# Side-chain replacements in a minibinder for a Leptospiraceae protein

Our target is a putative cyclic nucleotide binding protein from Leptospiraceae.

Target sequence: MSKLNIPPNQRIFKEGELNNAMYIILQGNVEIFFTVNNSQTRLALMKPGDFFGEMALFSSNPRSATARTITNCELAVIESKQQLENFLVKNPKFAAKMVSIMADRLAKTNELLITSMEKSVAKKIEFSTELGKDLKADL

Starting binder: SDEEEEQELFLQLLIANLYANGIFDDEDEDEGEEAKAARRARGQREQEEAKRRYKERVRERRRRQ

Modelled complex:
């Protein structure tokens, strides 16, 4: 494991990249976001004690989001599953906490997905209502 | 070995930092805010001590080069 020091407003990794390091924030703040139609959507704001980048480490998938420093940051870097395993074996309280945090993140993602689907249905109903008003006016 | 000791001191620094930042504050359901503040303060003191040890270890490594 190693320490990394990054100035403010620097990209740590970009969505789609094939790199696998996980990070724990020792100091500073990190923003997690993705880009849809040239518009950035913030997924999370990370603070000291938070971790990020774990999904690419576990799954070997490309990065699902972009991470960028907001302030000057000090990060602990975990570069492999073996490094993570060694850390978790020595620190079972953190292992339990990490599982709890990941479960919370999954629950929040599910909630956002459901909300987005509900908004899409509401927009369809709104368009149908406006079309019906226009048809009546023309008739 | 010196590399193993340096890595162990870094791990101690990391764990102390997590305590100082309140990551473990949810562990005791009946714990009051004073107890949580005391845990964070202890983490901060341990973090400073671990940082001192780590810096000394890095300085010793540099002298051997």
């Amino acid at each position: 494991m190693s320490k990394l020091n990054i100035p403010p407003n620097q990209r740590i990794f970009k969505e789609g990249e094939l790199n696998n390091a996980m990070y724990i924030i020792l100091q500073g703040n990190v923003e997690i976001f993705f880009t849809v139609n040239n518009s950035q959507t913030r997924l999370a704001l990370m603070k000291p004690g938070d971790f990020f980048g774990e999904m690419a480490l576990f799954s070997s998938n490309p990065r699902s989001a972009t991470a960028r420093t907001i302030t000057n940051c000090e990060l602990a870097v975990i570069e492999s599953k073996q490094q993570l395993e060694n850390f978790l074996v020595k620190n079972p309280k953190f292992a339990a906490k990490m599982v709890s945090i990941m479960a919370d993140r999954l629950a929040k993602t599910n909630e956002l997905l459901i909300t987005s689907m509900e908004k899409s249905v509401a927009k369809k109903i709104e368009f149908s209502t406006e079309l019906g008003k226009d048809l009546k006016a023309d008739l | 070995s010196d590399e193993e000791e340096e890595q162990e001191l870094f791990l101690q620094l990391l764990i102390a930092n997590l305590y100082a930042n309140g990551i473990f504050d949810d562990e005791d359901e009946d714990e009051g805010e004073e107890a949580k503040a005391a845990r964070r303060a202890r983490g901060q003191r341990e973090q400073e001590e671990a940082k001192r040890r780590y810096k000394e270890r890095v300085r010793e490594r540099r002298r051997r080069q």

Every structure and binding outcome here is a computed prediction, and none is measured.

## 1. L14F

We begin with L14F, which is predicted to impair binding. L14, on the binder's first helix, sits against target M1, I24, A76 and F87. With phenylalanine, the binder cannot be placed reliably, perhaps because the ring crowds this hydrophobic site.

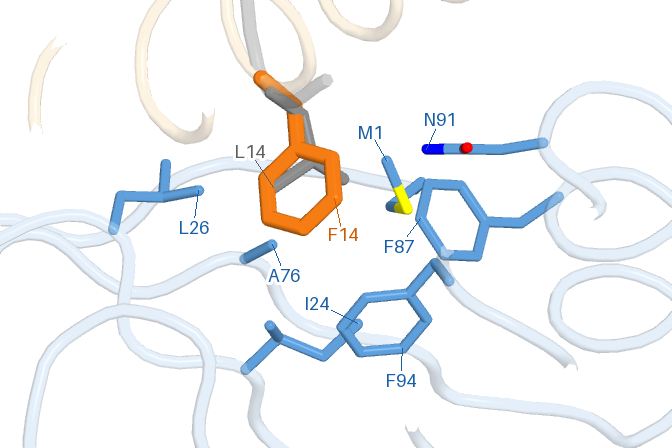
L14F near target M1, I24, A76 and F87, with the old side chain gray, the new one orange and target residues blue. Throughout, dashed lines are the polar contacts of just the one model drawn; the text follows the consensus of the predictions, so the two can differ.

## 2. L14M

L14M also underperforms the start in silico, and its placement is uncertain. Methionine is hydrophobic but longer and unbranched, so shape probably matters at this site.

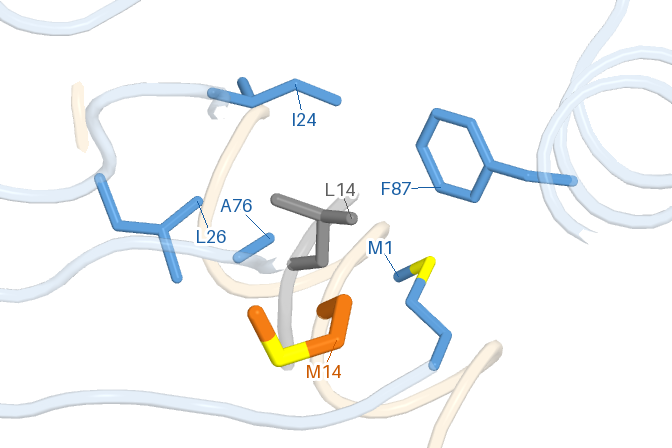
L14M near target M1, I24, A76 and F87.

## 3. L11F

L11F is predicted to bind better and becomes the running best. Leucine at this first-helix position touches target M1 and F87; phenylalanine reaches N86 and K90 as well. The ring's broader coverage seems to outweigh two losses at target M1: a hydrogen bond from binder Q7 and contact with binder L14.

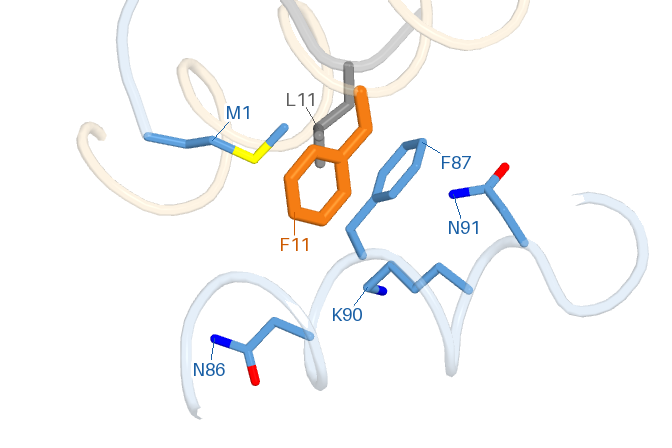
L11F near target M1, N86, F87 and K90.

## 4. D26I

Added to L11F, D26I is expected to give a much weaker binder. D26, in the binder's loop, forms a salt bridge with target K97. Isoleucine cannot pair with that charge, which may be why no dependable binding arrangement emerges.

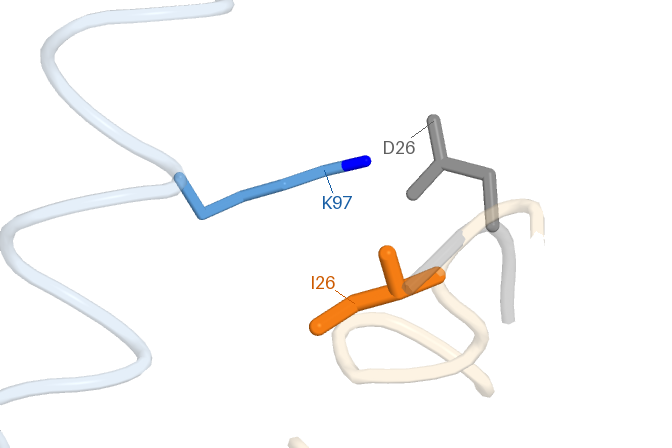
D26I beside target K97.

## 5. N17G

N17G is predicted to destabilize the complex severely. N17, on the binder's first helix, rests against target L26 and hydrogen-bonds to its backbone. Glycine removes that side chain and may loosen the helix too; where the binder sits becomes unclear.

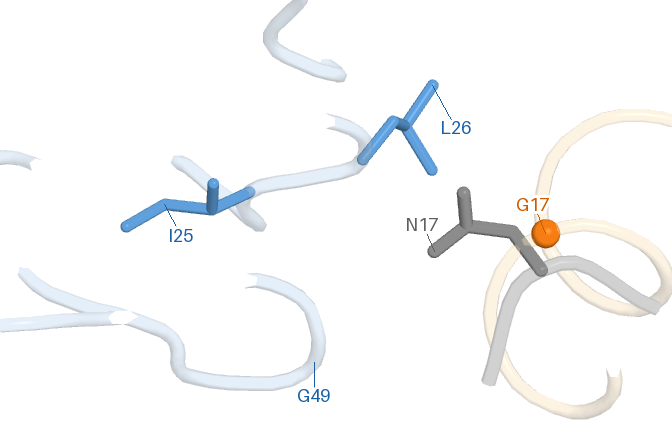
N17G near target I25, L26 and G49.

## 6. L14I

L14I outperforms the running best in silico, so we carry L11F/L14I forward. Both side chains touch target I24, A76 and F87, leaving the gain unexplained by contacts. Isoleucine branches closer to the backbone and may simply fit more snugly.

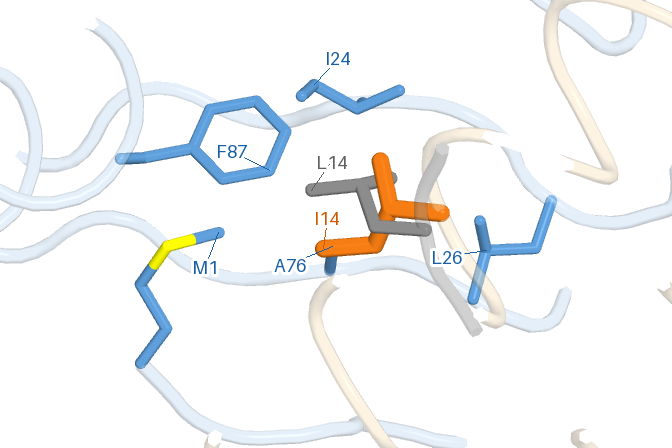
L14I near target I24, A76 and F87.

## 7. L13V

L13V leaves predicted binding about the same, and we keep leucine. Neither side chain at this first-helix position touches the target consistently, which fits the result.

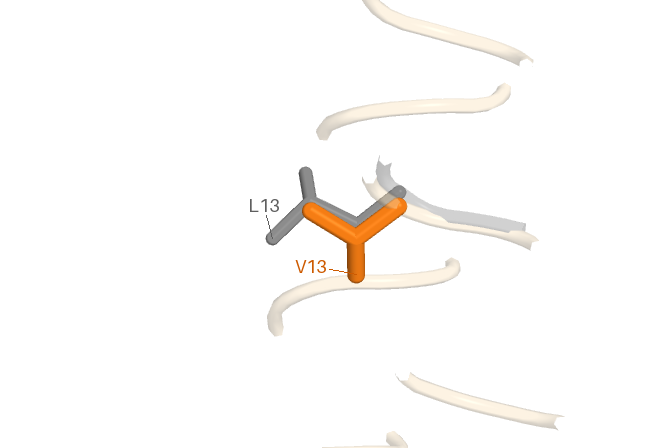
L13V, with no target residue close enough to draw.

## 8. N21Q

The N21Q candidate is predicted to bind far worse. Both amides meet target P48 from the first helix, but elsewhere binder K51 loses its salt bridge to target E74. One extra methylene may be enough to shift how the binder sits.

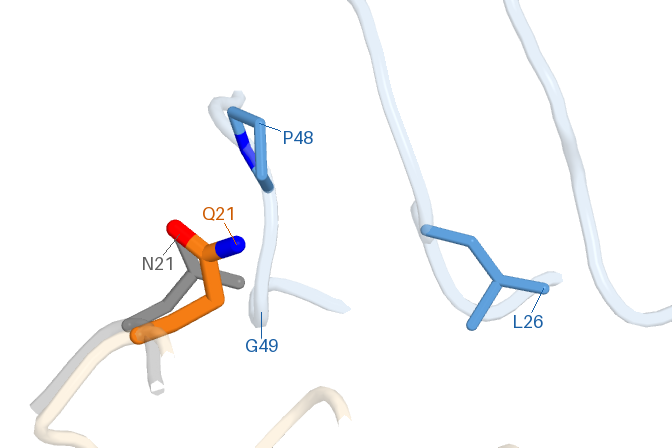
N21Q near target L26, P48 and G49.

## 9. D26W

Back in the loop, D26W is predicted to impair binding. Tryptophan trades the salt bridge with target K97 for packing against K97 and S100. Binder F24 also leaves target K97, and binder E27 loses its salt bridge to target K93. Bulk appears to be a poor substitute for charge beside these lysines.

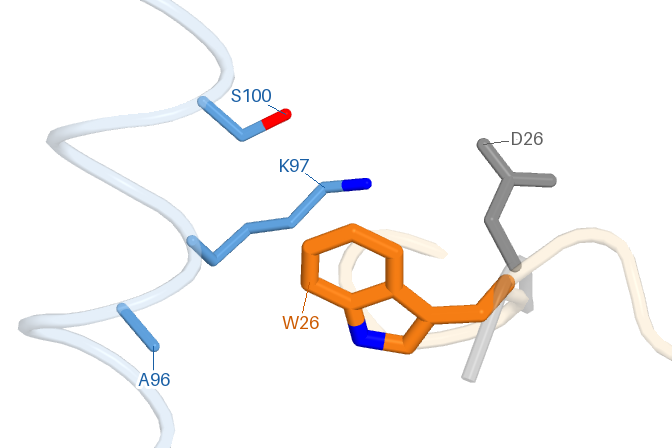
D26W near target A96, K97 and S100.

## 10. N17F

N17F underperforms by a wide margin in silico, yielding no trustworthy complex. A phenyl ring cannot make asparagine's hydrogen bond to the backbone of target L26, and it may also be too large.

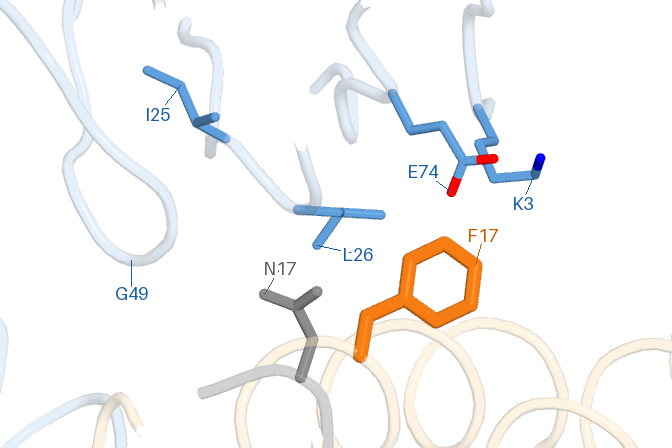
N17F near target K3, L26, G49 and E74.

## 11. N17G

N17G, now on L11F/L14I, is expected to be a weaker binder. The hydrogen bond and packing at target L26 disappear, and glycine finds no lasting partner. Binder F24 and D26 both lose target K97, suggesting that the disturbance spreads to the loop.

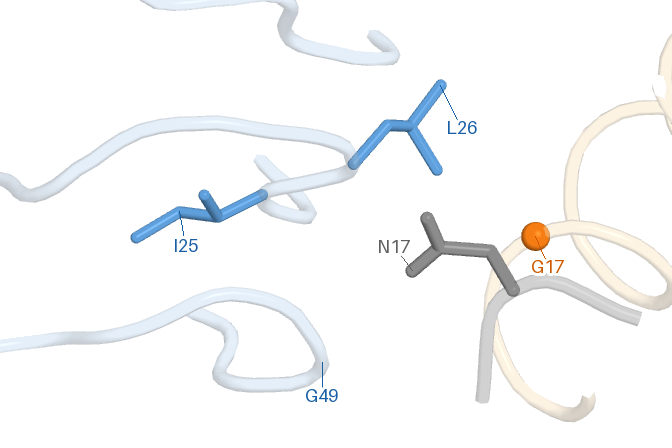
N17G near target I25, L26 and G49.

## 12. I14F

I14F is predicted to impair binding sharply. Isoleucine nestles against target I24, A76 and F87, whereas the phenylalanine candidate has no reliable placement. As with L14F, the ring probably needs more room than this site offers.

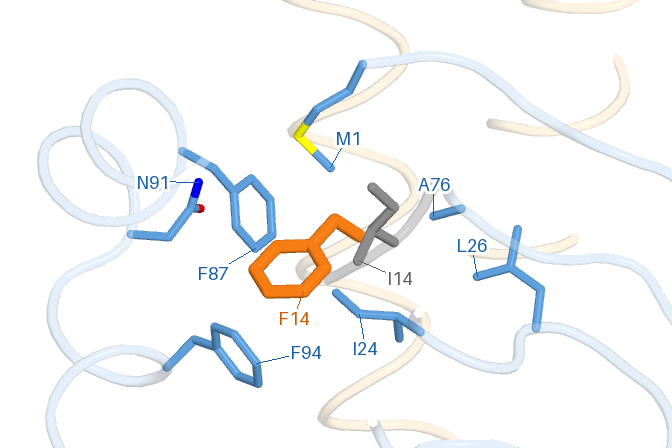
I14F, laid onto the earlier design's pose, near target I24, A76 and F87.

## 13. I23S

I23S is predicted to destabilize the complex greatly. Serine keeps this loop position's backbone hydrogen bond to target K97 but gives up isoleucine's packing against G49 and K97. Binder N21 also leaves target P48, and the salt bridges from binder D26 and K51 break. The hydrophobic side chain likely anchors the loop.

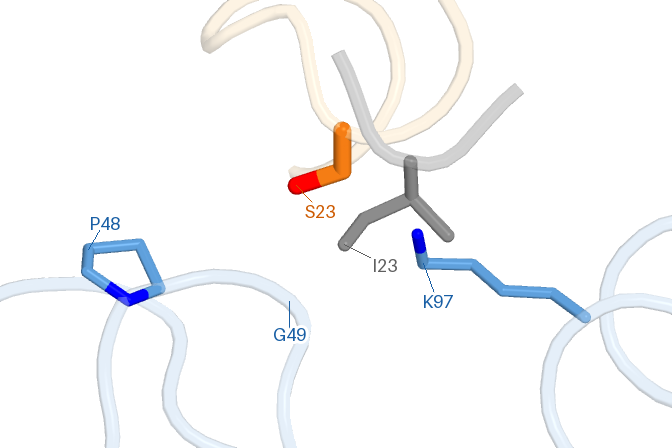
I23S near target P48, G49 and K97.

## 14. N17E

With N17E, the design is predicted to bind much worse. Glutamate still touches target L26 and gains a salt bridge to target K3, but it loses the backbone hydrogen bond and approaches the like charge of target E74. Binder I14, L18 and N21 pick up contacts with target L26, while contacts to target A76, G49 and P48 are lost from binder F10, L18 and N21, respectively. The new salt bridge apparently cannot offset the missing donor and the repulsion.

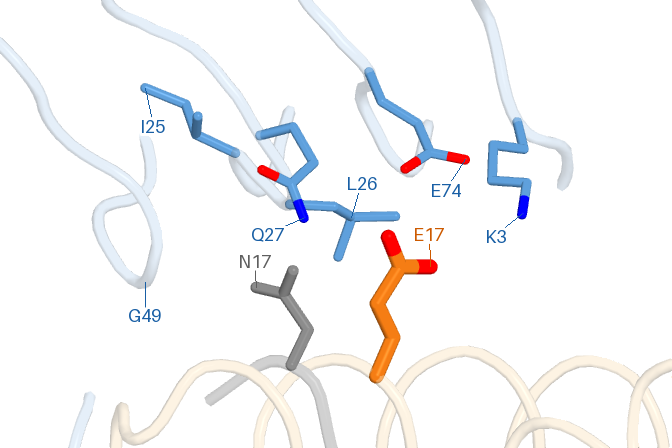
N17E near target K3, L26, G49 and E74.

## 15. F10L

F10L is predicted to improve binding, making F10L/L11F/L14I the running best. On the first helix, phenylalanine touches target M1, S2, K3 and A76; leucine keeps only M1 and S2. But look at the neighbours: binder L13 now reaches target K3 and L26, and binder N17 adds a hydrogen bond to the backbone of target G49. The smaller side chain may let the helix settle closer.

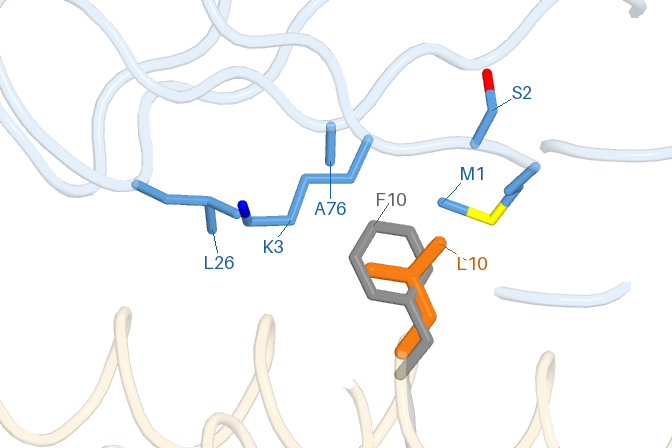
F10L near target M1, S2, K3 and A76.

## 16. I23F

The I23F replacement underperforms in silico. The ring touches target F94, K97 and I101, but isoleucine's contact with G49 and backbone hydrogen bond to K97 are gone. Binder L13, N17 and F24 also lose target L26, G49 and K97, respectively. Taken with serine, this suggests the loop needs a particular shape as well as hydrophobicity.

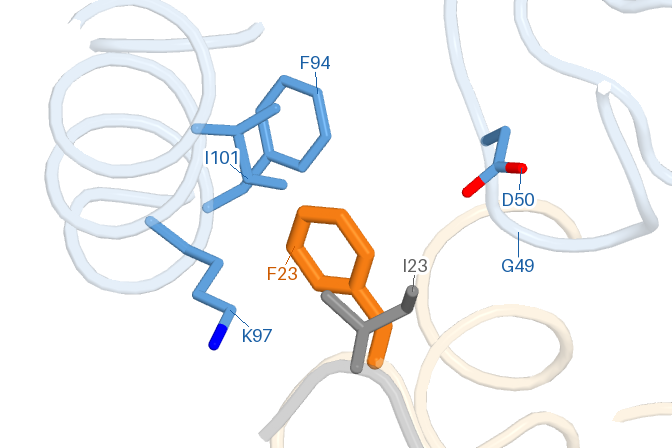
I23F near target G49, F94, K97 and I101.

## 17. L13V

On this running best, L13V makes little difference to predicted binding, so leucine stays. Valine retains target L26 but no longer reaches K3. Binder Y19 gains a hydrogen bond to target K93 while binder F24 loses target K97, and these changes may roughly cancel.

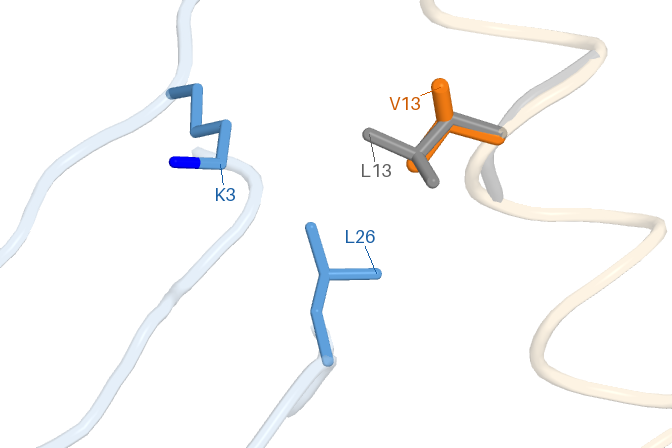
L13V near target K3 and L26.

## 18. N17G

Made on F10L/L11F/L14I, N17G is expected to be a far weaker binder. Asparagine here lies against target L26 and hydrogen-bonds to the backbones of both L26 and G49. Glycine holds no consistent contact, which again points to the amide as an anchor.

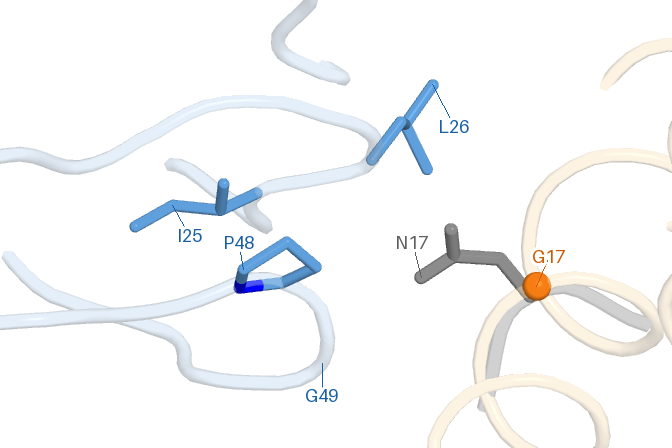
N17G near target I25, L26, P48 and G49.

## What the predictions favor

The best design overall is F10L/L11F/L14I, predicted to bind far better than the start, with a confidently modelled interface.

Final sequence: SDEEEEQELLFQLIIANLYANGIFDDEDEDEGEEAKAARRARGQREQEEAKRRYKERVRERRRRQ

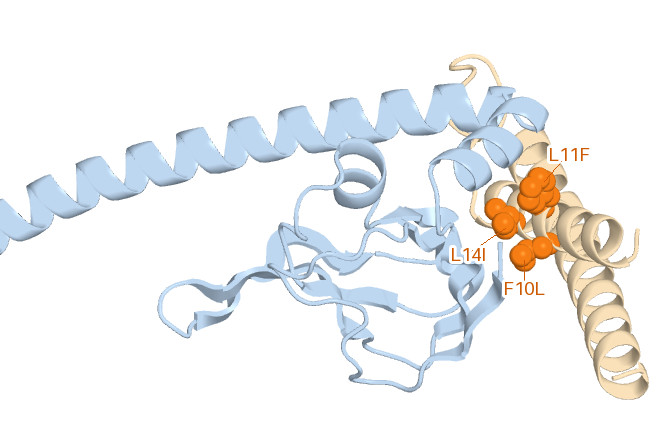
The whole final complex, with the target pale blue, the binder pale orange and side chains that differ from the start as orange spheres.

So what does this target want? Along the binder's first helix, the predictions favor hydrophobic side chains sized to each site: leucine at 10 against target M1 and S2, phenylalanine at 11 across M1, N86, F87 and K90, and isoleucine at 14 against I24, A76 and F87. Binder I15 and L18 extend that face, though no candidate varies them, and position 13 accepts leucine or valine.

They also favor asparagine at binder position 17, to hydrogen-bond with the target backbone, and at 21, beside target P48. In the loop, they prefer isoleucine at 23 and acidic residues near the target's lysines. Binder D26 beats both of its replacements, although the loop's salt bridge in the final model joins binder E27 to target K93.

Finally, the predictions argue against these choices in the binder: phenylalanine or methionine at 14; glycine, phenylalanine or glutamate at 17; a longer amide at 21; serine or phenylalanine at 23; and hydrophobic bulk in place of the charge at 26.